# Mutating a minibinder against TsaE

Our target was TsaE, a tRNA threonylcarbamoyladenosine biosynthesis protein from Pseudomonadota.

Target sequence: MIRQIIVSTPCEMEAVGYELAGQISAPCTVHLKGDLGAGKTTLVKGMISGMGSQSRVVSPTYTLVEEYQTSKGEVHHLDLYRIKTAEEVESLGFRDRLAMGCIILIEWPERAEDLLPRPEWKIEIEYFENRRKVTIKDITLSVENPHHDGNP

Starting binder: MTIPEQGEEIAANSETYEEAAARFSKANGVPRDGEGPPEDAPRGPAEERRHHLIVMGLALMIRIMHIRAQ

Backbone model:
Amino acid sequence: MIRQIIVSTPCEMEAVGYELAGQISAPCTVHLKGDLGAGKTTLVKGMISGMGSQSRVVSPTYTLVEEYQTSKGEVHHLDLYRIKTAEEVESLGFRDRLAMGCIILIEWPERAEDLLPRPEWKIEIEYFENRRKVTIKDITLSVENPHHDGNP
Amino acid sequence: MTIPEQGEEIAANSETYEEAAARFSKANGVPRDGEGPPEDAPRGPAEERRHHLIVMGLALMIRIMHIRAQ
């Protein structure tokens, strides 16, 4: 299933994330694609708020990982923009995070696509004139036999 | 009427998200052309509460429009 919405402001992008948060339950992996400055972290800010956390959301581009406590459990927000090697991806500890059964939000998943588990949600943010087009794909509704637990 | 309830009413009387968002933004004095304060501008407690309510109202409109399109 695919949704598309055109948003005109950062506040509207935050609202997209807030609305999506109501449909997410742990465990869940979300892939967030979009160019630098497209609004990925703004969308995550909305998601964290929609899960009942008042935590200040900061971009994990430099820190690689930011972790939040929410009404839906732990949310681990990762940014792979600076990742260059498979060893660096392994050091992020995706296996342990999956074993915890938390919500995992991944910016720049294309930097490690073959090494990441399959997501339940894919979100892409594209520049669209002076606005943004947000495409939201619910992968779980289209997958007959997902390879989640047996990922080699 | 609260800001989220206003969003719900506007969505009920709009055909598209774009129409609803334009009406909601006008009703609440929220710029839609990117002329508002910078995203990282500091907010006092009352401004932060208002921002949160506006986000909730927009989110309700998004939800209503999505369900209706099903």

Every structure and binding effect we discuss was computed rather than measured.

## Trial 1: L58F

We began in the binder's third helix, where L58 rested against target C11, E12 and A15. With the starting sequence as the baseline, L58F raised predicted affinity. Phenylalanine touched the same residues, so its broader ring probably covered that stretch of target helix more fully. This became the parent sequence.

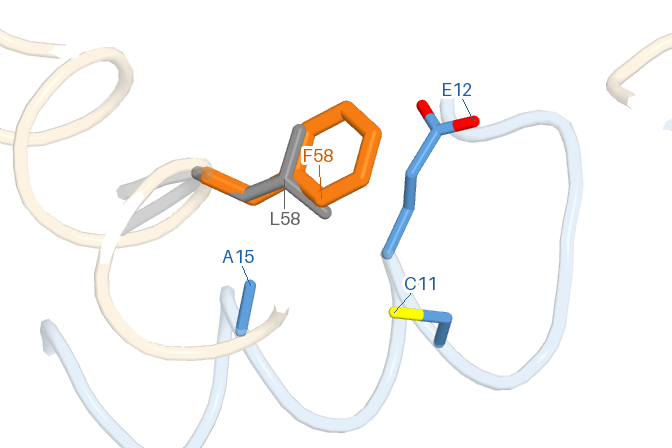
L58F beside target C11, E12 and A15, with the old side chain gray, the new one orange and target residues blue. In every panel, a dashed line is a polar contact in that particular model; the text counts only contacts that most of the models share.

## Trial 2: D33Y

Binder D33, in a loop, had no consistent contact with the target. The sequence containing D33Y was predicted to bind more tightly. Tyrosine lay against target S8, T9, P10 and R132, and its backbone hydrogen-bonded to that of S8. Elsewhere, binder Y17 gained packing with target E12, and binder V30 with T9 and C11, while binder H51 left C11. The ring likely anchored the loop. L58F/D33Y became the parent sequence.

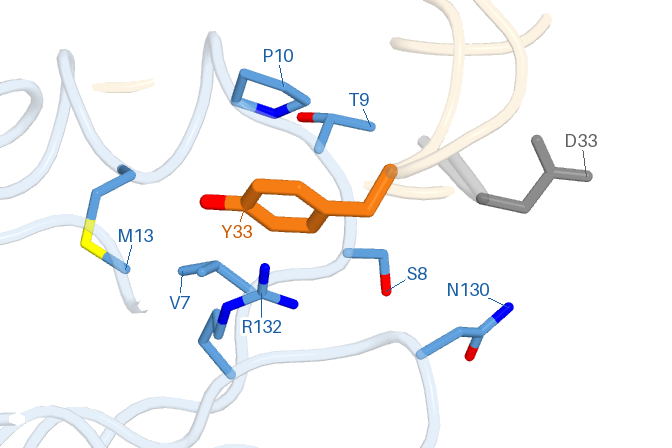
D33Y, with the old binder overlaid on the new pose, near target S8, T9, P10 and R132.

## Trial 3: P31D

In the same binder loop, P31 only grazed target T9 and P10. Relative to the parent sequence, P31D made an equivalent binder in the prediction. Aspartate was just as peripheral, suggesting that neither proline's rigidity nor the added charge mattered much. We kept proline.

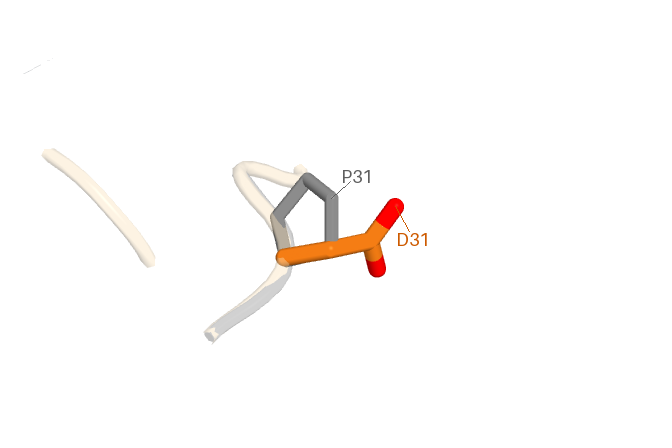
P31D, with no target residue close enough to draw.

## Trial 4: Y33H

Binder Y33 covered target S8, T9, P10 and R132, with a backbone hydrogen bond to S8. Predicted binding with Y33H worsened. Histidine kept all of this, adding contact with V7 and a further hydrogen bond to the S8 backbone. Farther away, however, binder A59 lost target E19, and binder H66 lost target R3. Perhaps the smaller, more polar ring seated the binder less well. Tyrosine stayed.

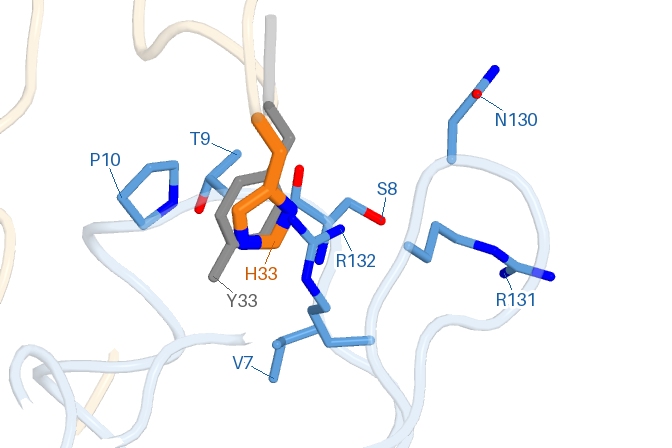
Y33H among target V7, S8, T9, P10 and R132.

## Trial 5: R32Q

In the parent sequence, the binder's loop residue R32 sat near target R131, positive beside positive. R32Q gave no change in computed affinity. Glutamine removed the like-charge pairing and merely brushed target S8, T9 and P10, so any repulsion had probably been mild. We kept arginine.

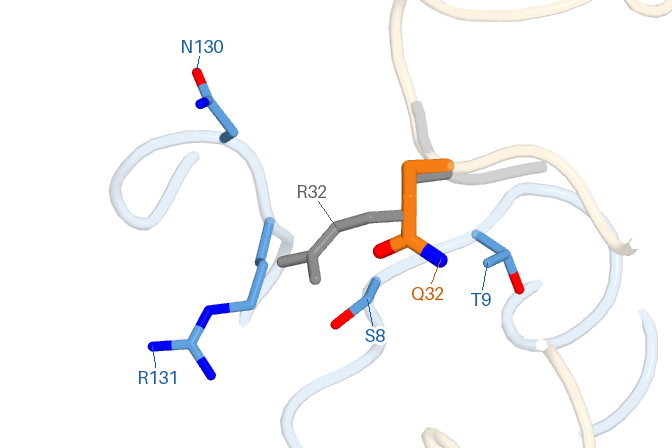
R32Q near target S8, T9 and R131.

## Trial 6: Y33W

We returned to binder Y33, lying across target S8, T9, P10 and R132. Y33W kept predicted affinity at the level of the parent sequence. Tryptophan also reached target V7 and M13, but the backbone hydrogen bond to S8 disappeared. Extra surface may have offset that loss. Since histidine had kept the bond and fared worse, a large aromatic ring seemed the more important feature. Tyrosine remained.

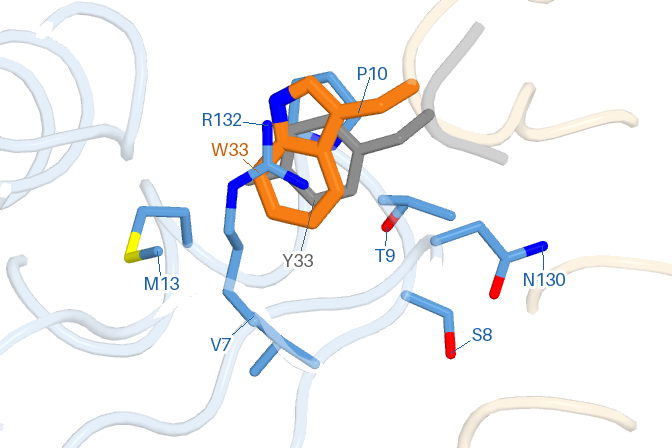
Y33W among target V7, S8, T9, P10, M13 and R132.

## Trial 7: M56Q

Binder M56, in the third helix, leaned on target Y18. The sequence containing M56Q bound with unchanged tightness in the model. Glutamine still met Y18, although binder H52 no longer did. A polar side chain of similar length apparently served as well here. We retained methionine.

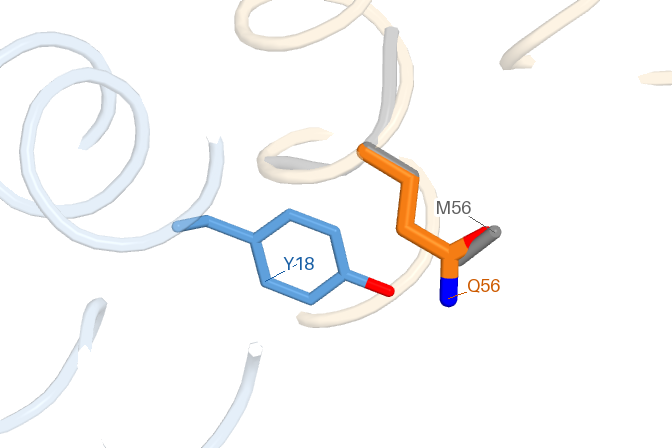
M56Q beside target Y18.

## Trial 8: Y17Q

From the binder's second helix, Y17 pressed against target I5 and E12 and hydrogen-bonded to E12. Compared with the parent sequence, Y17Q made a far poorer predicted binder. No reliable bound arrangement emerged, so we could not assign new contacts. Glutamine can form hydrogen bonds too, but it probably could not replace tyrosine's reach and flat packing surface. We discarded it.

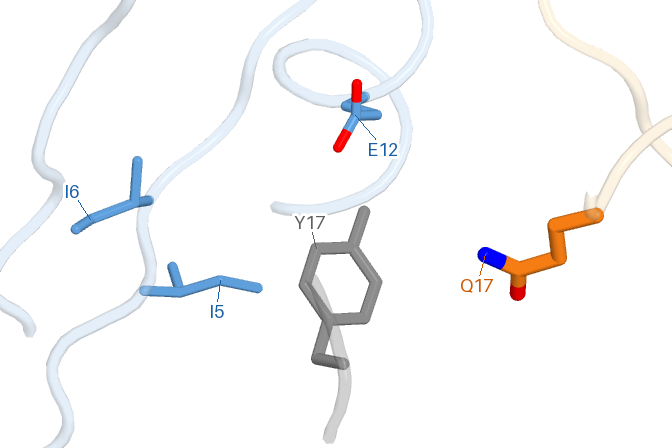
Y17Q, overlaid on the earlier design's pose, near target I5, I6 and E12.

## Trial 9: R32N

Next came another mutation of binder R32, the loop arginine close to target R131. Predicted binding with R32N held. Like glutamine, asparagine only skimmed target S8, T9 and P10, again suggesting that the charge had cost little. The parent sequence stood.

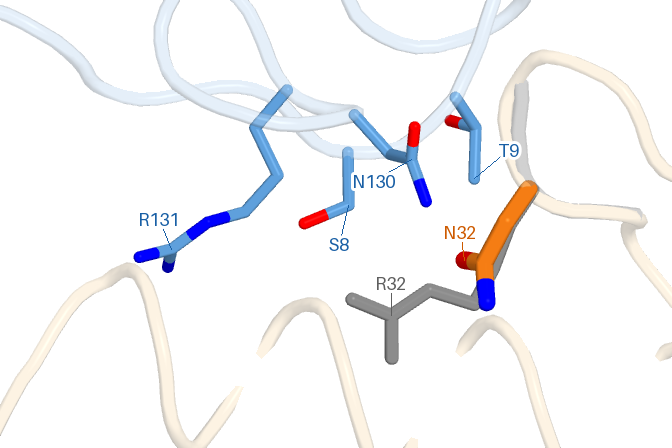
R32N near target S8, T9 and R131.

## Trial 10: A59G

Binder A59, in the third helix, nestled against target A15, Y18 and E19. A59G produced no change in modelled affinity. Glycine retained only faint contact with A15 and E19. We might have expected a penalty, since glycine also tends to destabilize helices, but neighboring side chains may have carried the packing. Alanine stayed.

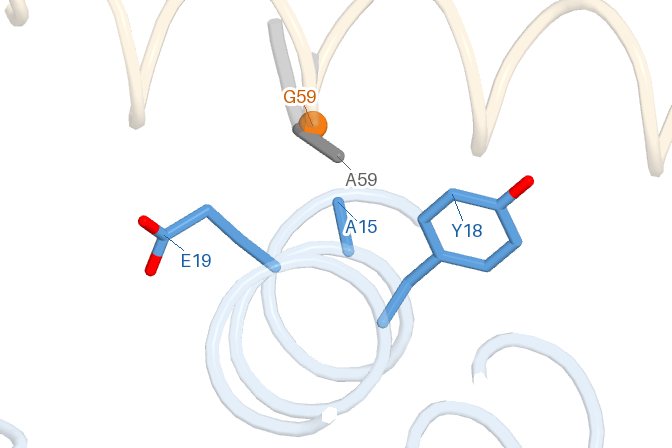
A59G facing target A15, Y18 and E19.

## Trial 11: R43I

The binder's loop residue R43 had no lasting target contact in the parent sequence. Against that baseline, R43I left predicted affinity where it was. Isoleucine found no partner either, which probably explained why trading charge for a hydrophobic group did so little. We kept arginine.

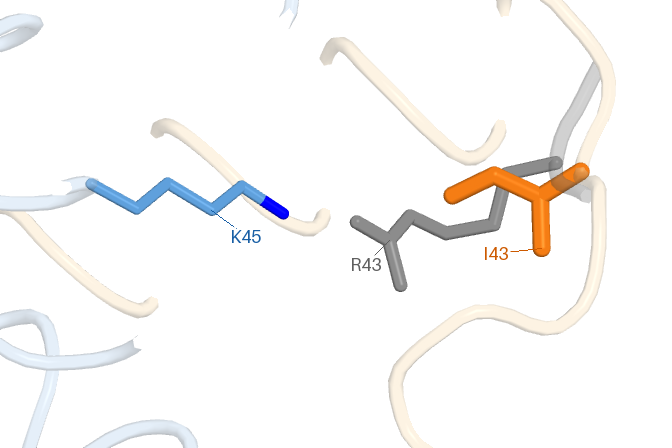
R43I with target K45.

## Trial 12: G7A

Binder G7, in the first helix, made no regular contact with the target. The sequence containing G7A was predicted to bind just as tightly as before. Alanine also stayed clear of the interface, and any help it gave the helix did not show in the outcome. Glycine remained.

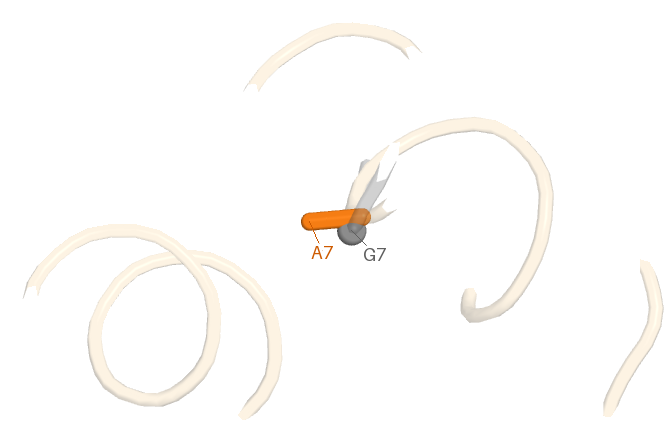
G7A, with no target residue near enough to show.

## Trial 13: V30N

Back in the binder loop, V30 touched target T9 and C11. Relative to the parent sequence, V30N yielded an equivalent predicted binder. Asparagine preserved those contacts and hydrogen-bonded to T9, while binder V55 picked up target C11. The new bond may only have repaid the cost of taking an amide out of water. We retained valine.

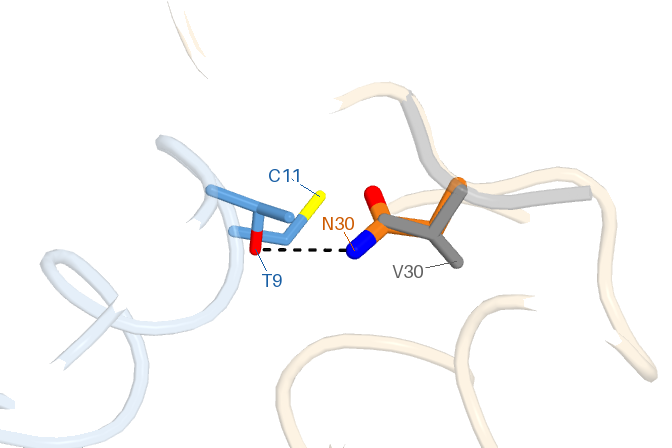
V30N beside target T9 and C11.

## Trial 14: E39Q

The binder's loop residue E39 lay against target P10 and hydrogen-bonded to target T42. Computed binding with E39Q held steady. Glutamine reproduced both interactions, so shape and hydrogen bonding seemed sufficient without the negative charge. The parent sequence was unchanged.

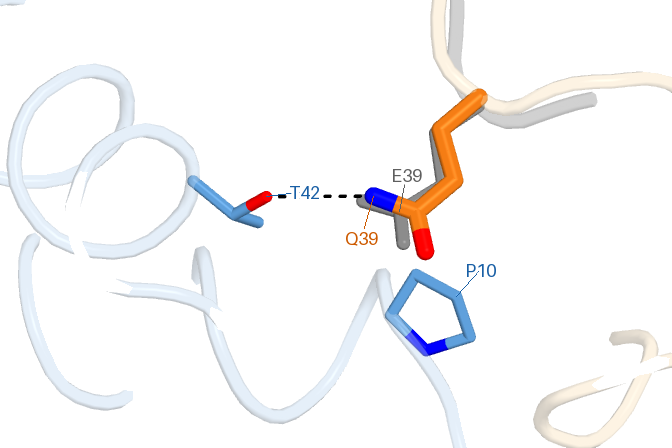
E39Q beside target P10 and T42.

## Trial 15: R32W

Here binder R32, the like-charged neighbor of target R131, became tryptophan. The prediction for R32W showed no change in affinity. The ring settled against target S8, T9 and R131, and the contacts did not explain why that brought no benefit. Arginine stayed.

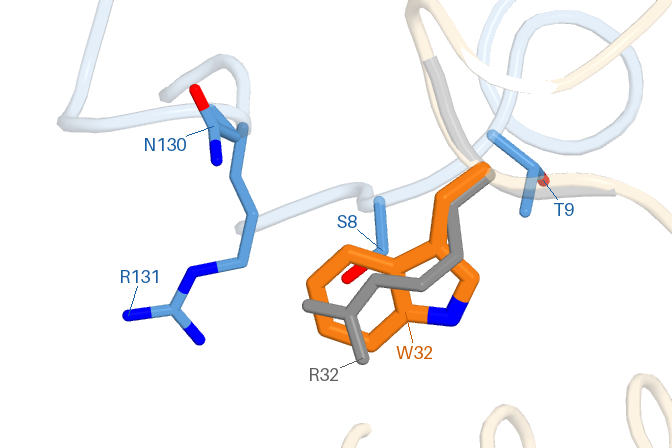
R32W against target S8, T9 and R131.

## Trial 16: A21N

Binder A21, a helical turn from Y17, was only lightly in touch with target E12. Measured against the parent sequence's prediction, A21N lowered expected affinity. Asparagine hydrogen-bonded to E12, but binder Y17 lost its packing against that same residue. The larger side chain probably disturbed a more valuable contact than it made. We kept alanine.

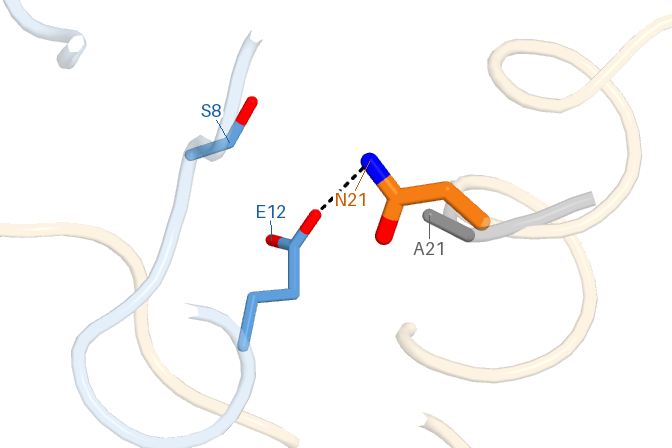
A21N near target S8 and E12.

## Trial 17: R63F

In the binder's third helix, R63 lay along target E19 and formed a salt bridge with it. The sequence containing R63F bound with unchanged tightness in the prediction. Phenylalanine kept the packing without the bridge, suggesting that the charge pair added little or that the ring compensated. We retained arginine.

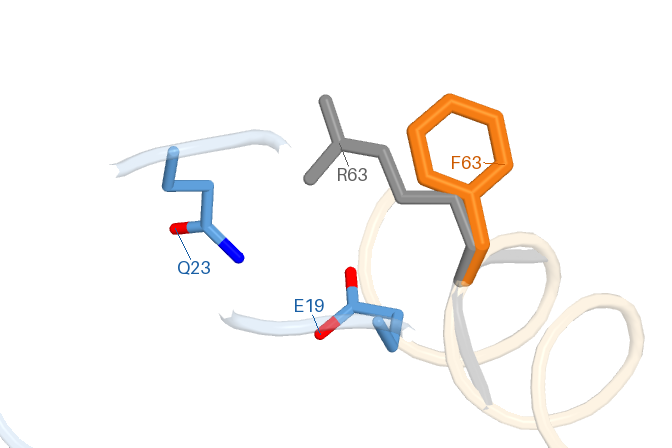
R63F near target E19 and Q23.

## Trial 18: R32M

Binder R32, still in its loop beside target R131, was changed to methionine. Relative to the parent sequence, R32M made an equivalent binder in the model. Methionine touched target S8. With amide, aromatic and flexible hydrophobic replacements all neutral, this position appeared to contribute little. Arginine remained.

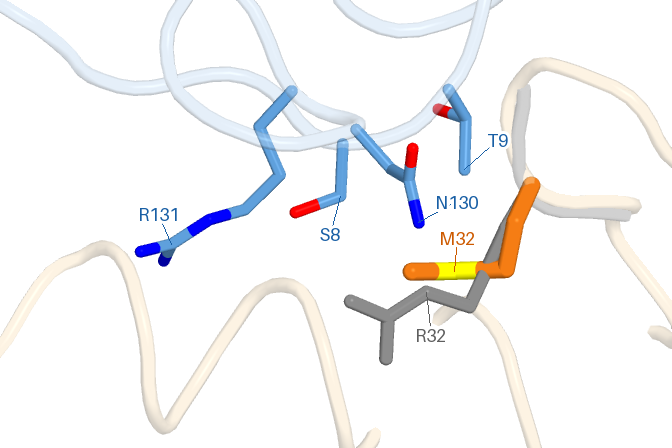
R32M near target S8, T9 and R131.

## What the predictions favored

The best design was L58F/D33Y, with a confidently modelled interface and far better predicted binding than the start.

Final binder: MTIPEQGEEIAANSETYEEAAARFSKANGVPRYGEGPPEDAPRGPAEERRHHLIVMGFALMIRIMHIRAQ

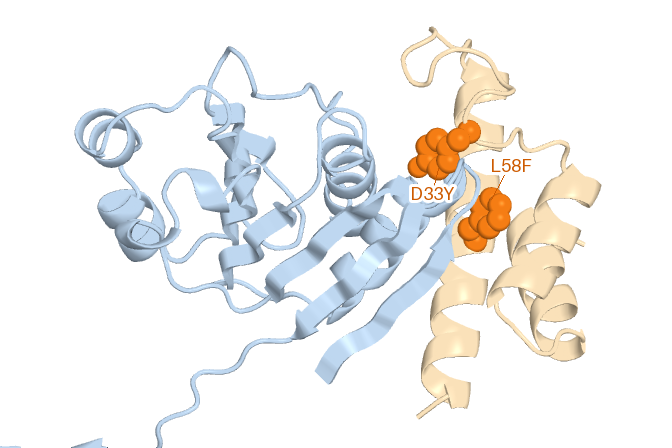
The final complex, with the target pale blue, the binder pale orange and the side chains that differ from the start as orange spheres.

The predictions favored large aromatic side chains at key binder positions. Position 58 preferred phenylalanine to leucine against target C11, E12 and A15. Position 33 wanted tyrosine or tryptophan over the target's S8–P10 loop and R132, rather than aspartate or histidine. Position 17 needed its tyrosine against target I5 and E12, at least compared with glutamine, and neighboring position 21 did better with a small alanine than with asparagine.

The rest of the binder's third helix lined target E14, A15, Y18 and E19 and reached R3, with positions 56, 59 and 63 each tolerating the mutation tried. Binder H51, V55, I62 and H66 also made contacts, but their preferences went untested. Changes at binder positions 7, 30, 31, 32, 39 and 43 offered no predicted gain.

Above all, the predictions argued against giving up aromatic packing or crowding it with a polar neighbor. Added hydrogen bonds at binder positions 21, 30 and 33 did not by themselves improve predicted binding.